# Reshaping a minibinder for a Sel1 repeat protein

The target is a Sel1 repeat family protein from Flavobacterium.

Target sequence: MKNYLLLLLLLVISCNEKVESKKNTAMGSAFYEGYRNEPKLEELWKSAYKKGDTISYLEMMDIFVLSGHENEFLYYAICMADKHNYRHANIEVYDILRKLPERNDRMNKIANYYLLRAIESGHKGAIRDLKERFGTDSPPKSEDYWKTIQ

Starting binder: MSNKEKKAERIKEIFKALLKNPSNKKFVKKILEHLIFRLEDDFDDSPPFEEMYQFLKEALKIDDPEELKKFIKKNAKKKIKKFKKLLD

A model of the two together, with the target as the first chain:
Amino acid sequence: MKNYLLLLLLLVISCNEKVESKKNTAMGSAFYEGYRNEPKLEELWKSAYKKGDTISYLEMMDIFVLSGHENEFLYYAICMADKHNYRHANIEVYDILRKLPERNDRMNKIANYYLLRAIESGHKGAIRDLKERFGTDSPPKSEDYWKTIQ
Amino acid sequence: MSNKEKKAERIKEIFKALLKNPSNKKFVKKILEHLIFRLEDDFDDSPPFEEMYQFLKEALKIDDPEELKKFIKKNAKKKIKKFKKLLD
Repeated sequence: MKNYLLLLLLLVISCNEKVESKKNTAMGSAFYEGYRNEPKLEELWKSAYKKGDTISYLEMMDIFVLSGHENEFLYYAICMADKHNYRHANIEVYDILRKLPERNDRMNKIANYYLLRAIESGHKGAIRDLKERFGTDSPPKSEDYWKTIQ
Repeated sequence: MSNKEKKAERIKEIFKALLKNPSNKKFVKKILEHLIFRLEDDFDDSPPFEEMYQFLKEALKIDDPEELKKFIKKNAKKKIKKFKKLLD
């Protein structure tokens, strides 16, 4: 199902994460220290995933993105999008996948699926930019689109 | 504290990190892009948040690091001050 396909995608991204991005930690030191604070991250993730706590999710997202670990955050974004249909998680999955340097057609379609879910869940930026991002003002429903990826 | 107020405070924190060291263009652009990404759906179309969104979009267009630094420093205090009113 979707989880099996997404697990395969995460394995590919995990291999790429081994090449660490070099960041100037002087500007983002609080976020870099937040990324290293595993007990706090675990507490945030439990609240986000178990309770649907969007504030905790967004704090995690800020830490990962601004510490230079944005690709690693894909796992958490997929989980939050799939379990809670959180619009910001849906668009985050799209954004990460579309920026991967060696993405293939299947990954582009998975990204578009989450873009459609972001639109359907009310993400204002995704709705505003629909034609630019997806290519048409009349997109299919996300569940119908997903069938074309299988 | 409401979810809207918590989100506004978080954006102010991220923006203050931008002001601490505006000299590294790569990290400054990353913060600007992230703030824009956050603001695309974090707020209703209230004037202070829309002004911050447009300020960040303008800053992202500046390619010269010294011009970007001056633009950010000159305008950032005004935008943060307006953000504080959302907490009242």

Every structure and outcome here comes from computation, and no affinity has been measured.

## 1. K7Y, K12I and E33Y

In the binder's first helix, Lys7 rests on target Ile55, close to the like charge of target Arg87. Binder Lys12 and Glu33 make no lasting contact. What do K7Y, K12I and E33Y do together?

Result: A predicted gain, and this mutant becomes the incumbent, the design that later changes build on. The binder shifts, and Tyr7 hydrogen-bonds to target Thr54 while covering Ile55 and Leu58. Trading a repelled charge for a ring with a polar tip plausibly helps, though the other two changes, still outside the interface, may contribute.

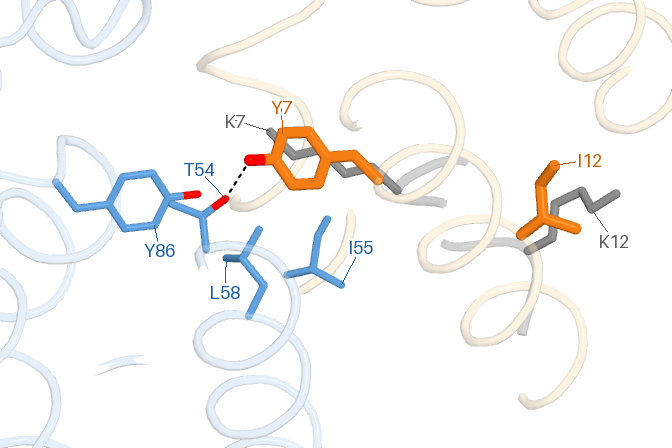
K7Y and K12I, with old side chains in gray, new ones in orange, and target Thr54, Ile55 and Leu58 in blue. Only one of the repeated predictions is pictured each time, with dashes for its possible hydrogen bonds; the text follows the consensus of the predictions, so the two can differ.

## 2. F27G, K30R and F37M

Along binder helix 2, Phe27 lies against target Met27, Gly28 and Phe31. Lys30 touches target Leu66 and forms a salt bridge with Glu70, while Phe37 sits among target Met61, Ile91, Glu92 and Asp95. How do F27G, K30R and F37M fare?

Result: The mutant scores far below the incumbent and has no reliable placement on the target. Two aromatic rings are gone and glycine tends to loosen helices, but the blame cannot be divided.

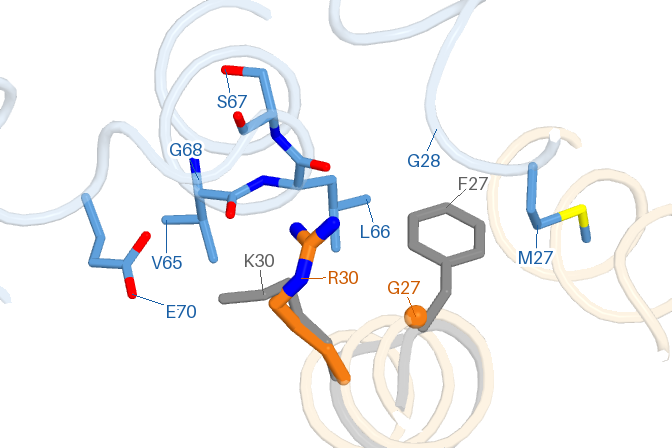
K30R and F27G overlaid on the earlier pose, with target Met27, Gly28, Leu66 and Glu70.

## 3. F27L, H34K and F37K

Binder His34, between the two phenylalanines, hydrogen-bonds to target Asp62 and contacts Met61, Val65 and Leu66. What happens when F27L, H34K and F37K replace all three rings?

Result: A large predicted loss, with no dependable binding geometry. The lysines have target acids nearby, but may be poor substitutes for rings that also cover nonpolar surface.

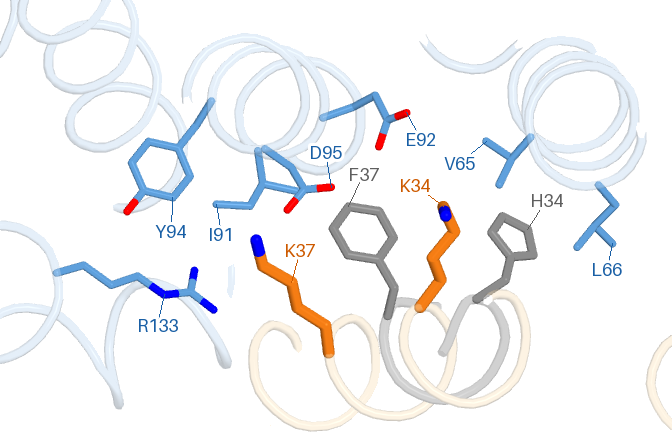
H34K and F37K overlaid on the earlier pose, with target Val65, Leu66, Glu92 and Asp95.

## 4. F37K

Binder Phe37 touches two hydrophobic target residues, Met61 and Ile91, and two acidic ones, Glu92 and Asp95. What does F37K do alone?

Result: It is predicted to be severely damaging, and the binder's position becomes uncertain. This change alone could account for the previous loss. The patch apparently values a broad hydrophobic side chain above a complementary charge.

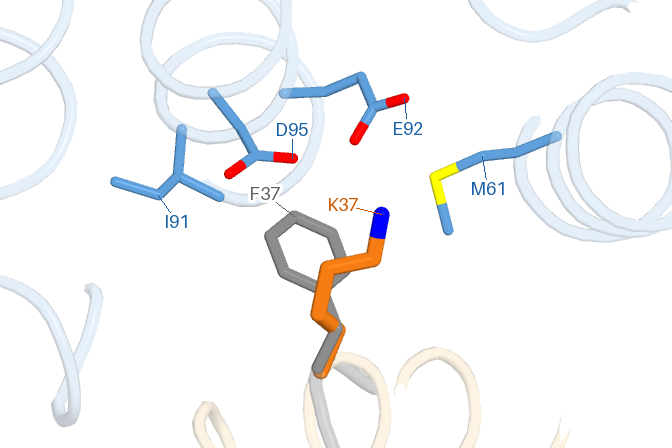
F37K overlaid on the earlier pose, among target Met61, Ile91, Glu92 and Asp95.

## 5. R10A, F27Y and Y53H

Binder Arg10 reaches from helix 1 to form a salt bridge with target Asp62. Phe27 lies by target Met27, and Tyr53, in helix 3, grazes target Arg128. What follows from R10A, F27Y and Y53H?

Result: By the model, this mutant is much less likely to bind, and no convincing complex emerges. Removing the salt bridge is a reasonable suspect, although three simultaneous changes leave that unproven.

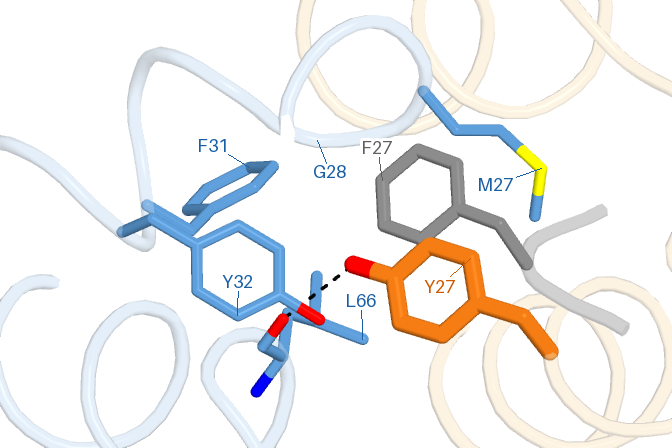
F27Y beside target Met27, Gly28 and Phe31.

## 6. R10Q, F37M and R38I

Binder Arg10 and Arg38 both pair with target Asp62, and Arg38 also leans on target Leu58 and Met61. How does the design respond to R10Q and R38I, with F37M in place of the ring against target Ile91?

Result: It falls far below the incumbent, without a trustworthy pose. Neither glutamine nor isoleucine can balance the aspartate's charge, and flexible methionine may fill the ring's space poorly.

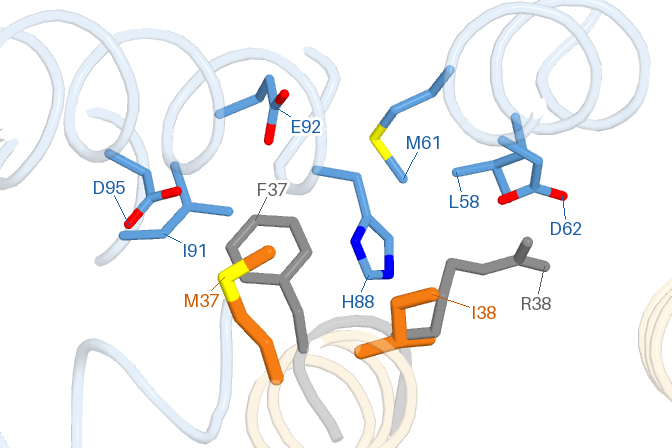
F37M and R38I overlaid on the earlier pose, with target Leu58, Met61, Asp62 and Ile91.

## 7. R10K

R10K keeps the positive charge that binder Arg10 offers target Asp62. Are the two basic residues interchangeable here?

Result: The mutant is expected to be a weaker binder. Lys10 only brushes target Glu59 and Asp62, and binder Lys6 loses contact with target Ile55. Arginine's reach and its broad, hydrogen-bonding tip seem to matter beyond charge alone.

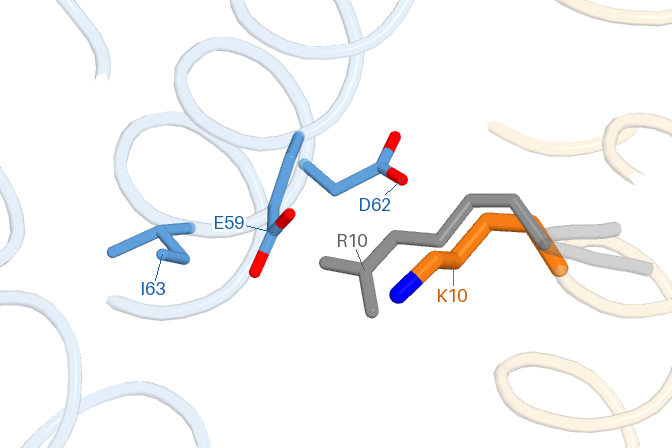
R10K near target Glu59, Asp62 and Ile63.

## 8. F27Y

The ring of binder Phe27 meets target Met27, Gly28 and Phe31. What comes of adding a hydroxyl through F27Y alone?

Result: The change is predicted to be advantageous and is carried forward. Tyr27 keeps target Met27 and Gly28 as partners but drops Phe31, so the contacts do not explain the gain. The loss in mutant 5 now points toward R10A or Y53H.

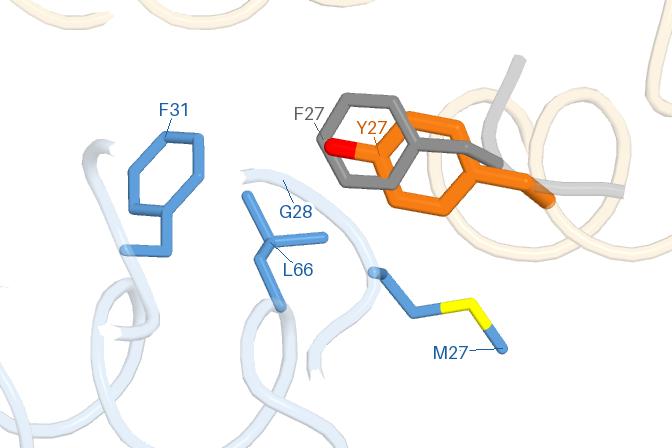
F27Y with target Met27, Gly28, Phe31 and Leu66.

## 9. Y27L, F37K and A76G

Binder Tyr27 now touches target Met27 and Gly28, Phe37 still covers the patch around target Ile91, and Ala76 in helix 4 has no stable partner. How does the combination Y27L, F37K and A76G perform?

Result: The predicted loss is large. Lys37 does form salt bridges with target Glu92 and Asp95, but the binder moves. Leu27 makes only glancing contact, and Tyr7 lets go of target Thr54 and Ile55. The new ion pairs apparently cannot repay the lost packing.

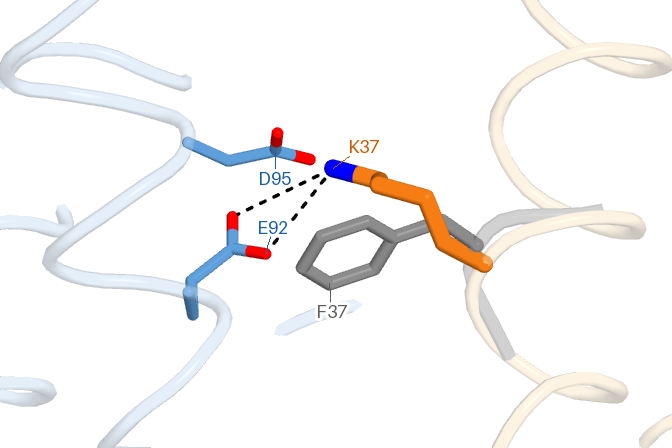
F37K with target Glu92 and Asp95, the old binder superimposed on the new pose.

## 10. I14L, Y27L and H34Q

Binder Ile14, in helix 1, contacts target Asp62 and Leu66. Tyr27 rests on target Met27, and His34 hydrogen-bonds to target Asp62 amid Met61, Val65 and Leu66. Where do I14L, Y27L and H34Q lead?

Result: This mutant scores above the incumbent and replaces it. In a shifted pose, Leu27 meets target Met27 and Leu66, Gln34 touches target Met61, and Leu14 makes only light contact. Binder Lys30 gains target Val65 and a salt bridge to Glu92, while Phe37 now lies on target Ile91, His123 and Gly125. The benefit may come from this reseating, and no single change can claim it.

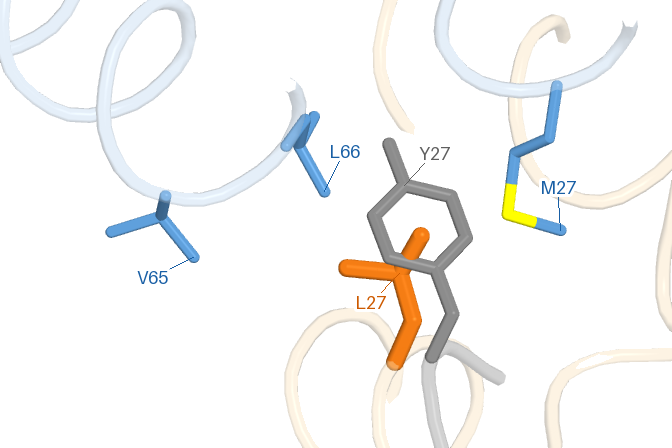
Y27L with target Met27, Val65 and Leu66, the old binder superimposed on the new pose.

## 11. N3M, K30N and Q34W

Binder Lys30 now pairs with three target acids, Glu70, Glu92 and Asp95. Asn3 touches target Ile55, and Gln34 touches target Met61. What is the effect of N3M, K30N and Q34W?

Result: A much weaker binder is expected, and the model cannot settle on a placement. Short, neutral asparagine cannot reproduce the salt bridges, and tryptophan may crowd the middle of the interface.

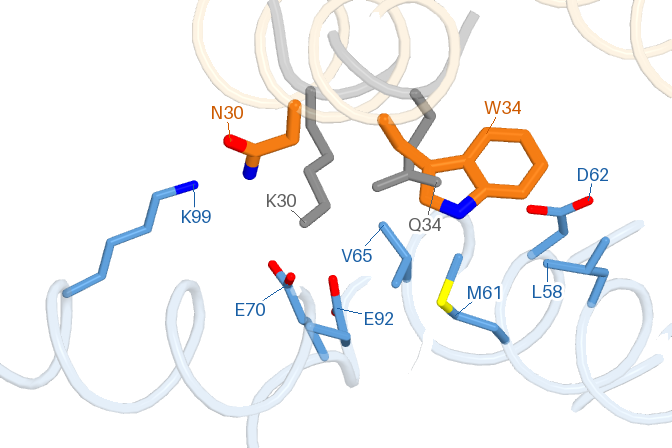
K30N and Q34W overlaid on the earlier pose, with target Met61, Val65, Glu70 and Glu92.

## 12. D41S

Near the end of helix 2, binder Asp41 forms a salt bridge with target Arg87 and a hydrogen bond with His88. How does the smaller, uncharged side chain of D41S compare?

Result: It scores below the incumbent. Ser41 hydrogen-bonds to target His123 and, backbone to backbone, to Lys124, but the salt bridge is gone. The binder shifts, gaining some contacts while losing others, including the bond from Tyr7 to target Thr54. Aspartate's charge probably helps hold the helix in register.

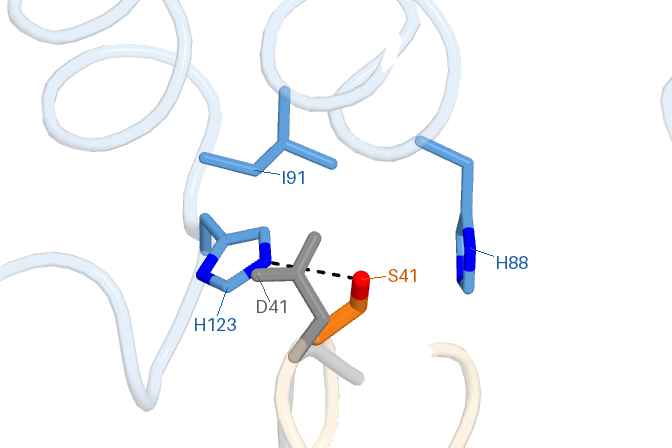
D41S with target His88, Ile91 and His123, the old binder superimposed on the new pose.

## 13. A17I, K30L and E40F

Binder Ala17 skims target Met27 and Phe31, and Lys30 serves the acidic cluster. Glu40 pairs with target Arg128 and makes a backbone hydrogen bond to Lys124. What if A17I, K30L and E40F make all three positions more hydrophobic?

Result: The set is predicted to be very damaging, leaving no credible docked structure. Stripping salt bridges from two parts of helix 2 is a likely cause, though added bulk at 17 could also hurt.

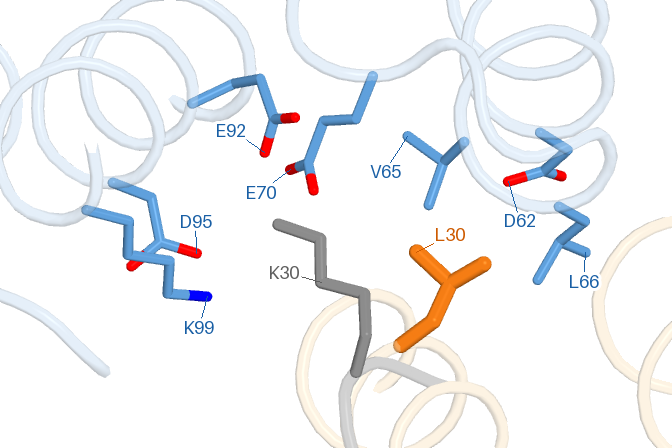
K30L overlaid on the earlier pose, with target Glu70, Glu92 and Asp95.

## 14. Y7R, L18G and D42P

Binder Tyr7 engages target Thr54, Ile55 and Leu58, Leu18 makes no regular target contact, and Asp42 pairs with target Arg87. What do Y7R, L18G and D42P bring?

Result: Binding is far less likely, by the model, and the pose is unresolved. Arginine returns a positive charge to position 7, proline removes a salt bridge, and both glycine and proline can destabilize helices. The fold may suffer along with the interface.

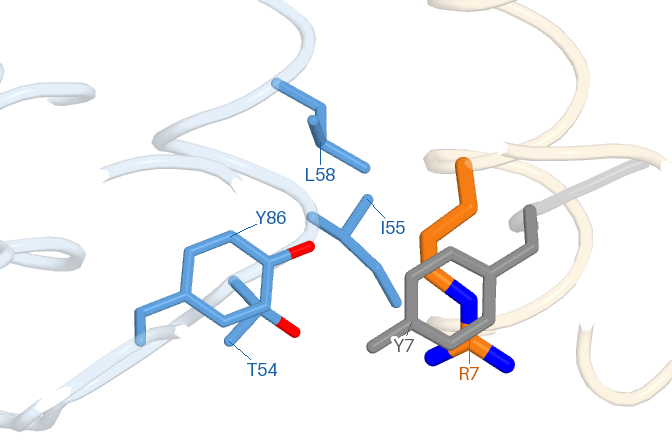
Y7R overlaid on the earlier pose, with target Thr54, Ile55 and Leu58.

## 15. L27E, F37L and R38A

In binder helix 2, Leu27 nestles against target Met27 and Leu66, Phe37 against target Ile91, His123 and Gly125, and Arg38 against target Leu58 and Asp62. How do L27E, F37L and R38A turn out?

Result: They bring a heavy predicted loss, with no well-defined complex. Each is a possible cause: a charge enters a greasy patch, an aromatic contact shrinks, and a salt bridge disappears.

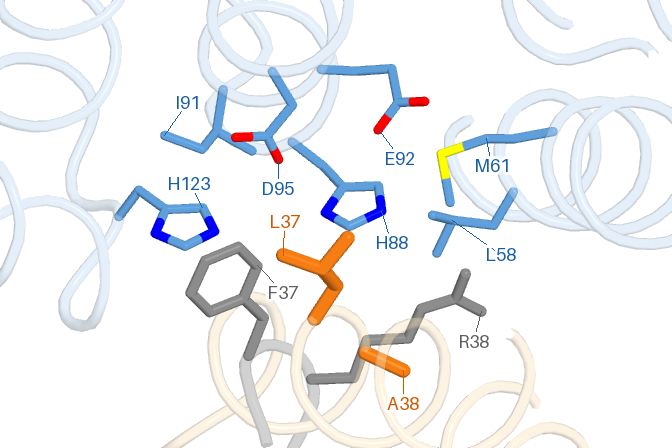
F37L and R38A with target Leu58, Ile91 and His123.

## 16. F37K and K84I

Since the reseating, binder Phe37 has had target His123 and Gly125 as neighbors alongside Ile91. Binder Lys84, in helix 4, has no consistent target contact. How does F37K behave in this setting, joined by K84I?

Result: The mutant scores far below the incumbent. Lys37 pairs with target Glu92 and Asp95, while the pose shifts and binder Lys30 loses those same acids. Ile84 stays out of contact. The new lysine seems merely to take over existing partners, at the cost of the ring.

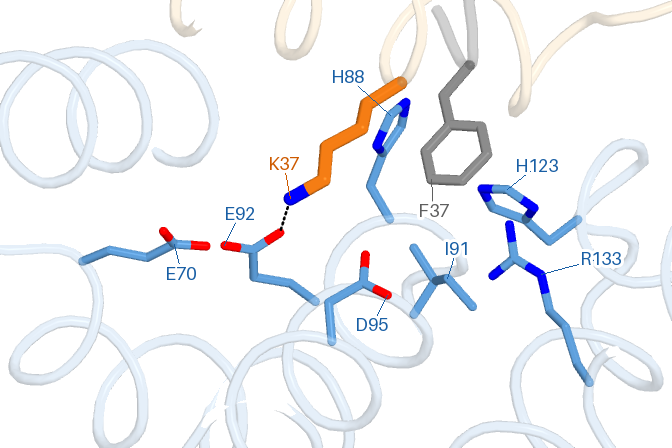
F37K with target Ile91, Glu92, Asp95 and His123.

## 17. S46I and K57L

Neither binder Ser46, in a loop, nor Lys57, in helix 3, keeps contact with the target. Do S46I and K57L matter?

Result: Together they are predicted to be highly damaging, and the binder cannot be placed with confidence. Interface contacts offer no explanation. One possibility is that branched isoleucine disturbs the loop's shape.

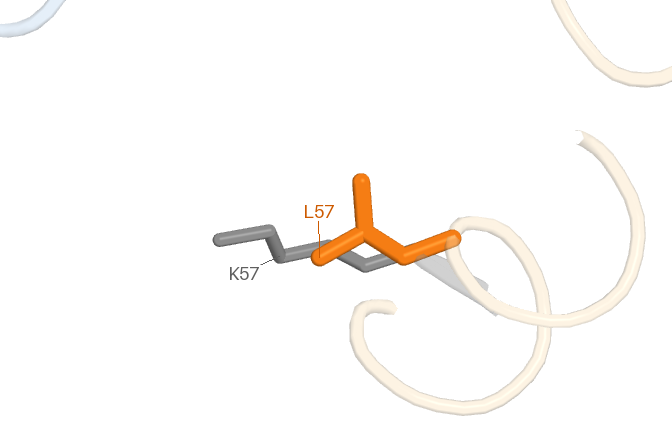
K57L overlaid on the earlier pose, with no target residue near enough to draw.

## 18. N3L and K57L

Binder Asn3, at the start of helix 1, sets a polar side chain against target Ile55, while Lys57 lies outside the interface. What does pairing N3L with K57L do?

Result: The mutant is expected to be a stronger binder, and both changes are kept. Leu3 contacts target Ile55, plausibly a better hydrophobic match, though neither change is tested alone. Binder Lys26 gains a salt bridge to target Glu20, and Asp41 adds contacts with target Arg87 and His123. K57L is tolerated here, which casts suspicion on S46I in the previous mutant.

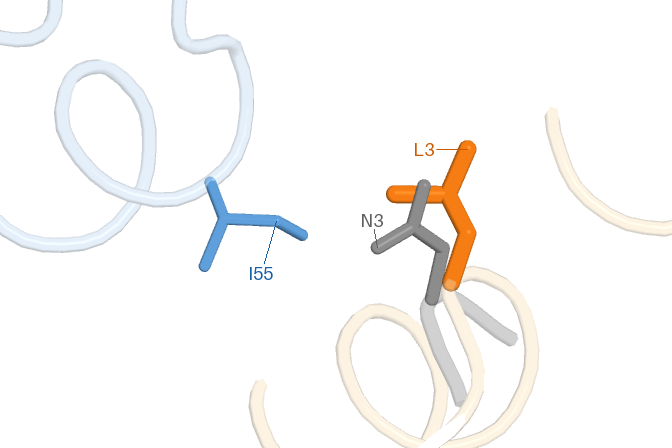
N3L beside target Ile55.

## What this target wants from a binder

Mutant 18 is the best design overall, scoring far above the start with a confidently predicted interface. It carries N3L, K7Y, K12I, I14L, F27L, E33Y, H34Q and K57L.

Final binder: MSLKEKYAERIIELFKALLKNPSNKKLVKKILYQLIFRLEDDFDDSPPFEEMYQFLLEALKIDDPEELKKFIKKNAKKKIKKFKKLLD

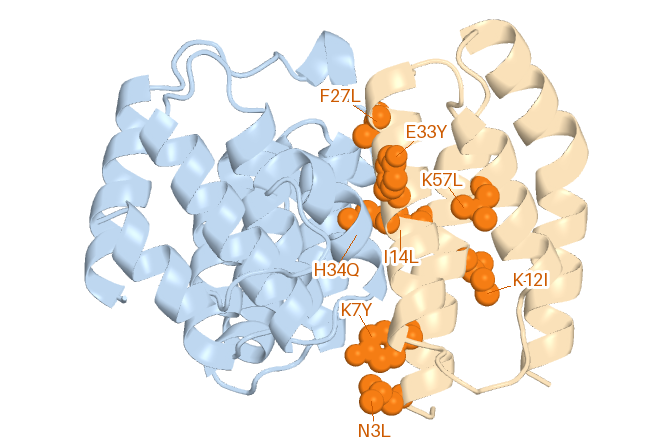
The final complex, with the target in pale blue, the binder in pale orange, and side chains that differ from the start as orange spheres.

The predictions favor nonpolar side chains over three target patches. Binder Leu3 and Tyr7 cover target Ile55, with the tyrosine also bonding to Thr54. Position 27 meets target Met27, where tyrosine scores above phenylalanine and leucine works in the company of Leu14 and Gln34. Phe37 covers target Ile91, and every mutant replacing it scores far lower, although only lysine is tested alone.

Around these patches, the predictions favor precisely placed charges. Binder Arg10 and Arg38 pair with target Asp62, and Lys30 with target Glu70, Glu92 and Asp95. At the end of helix 2 the polarity reverses: binder Glu40 faces target Arg128, and Asp41 and Asp42 face target Arg87. Single changes support Arg10 and Asp41 directly, while the case for the others rests on contacts and combined changes.

By the model, the clearest things to avoid are lysine at binder position 37 or 10 and serine at 41. Glycine or proline in the helices and isoleucine at loop position 46 are also suspect, on less direct evidence. A new salt bridge is no guarantee of a predicted gain when it costs hydrophobic packing or takes another residue's partners.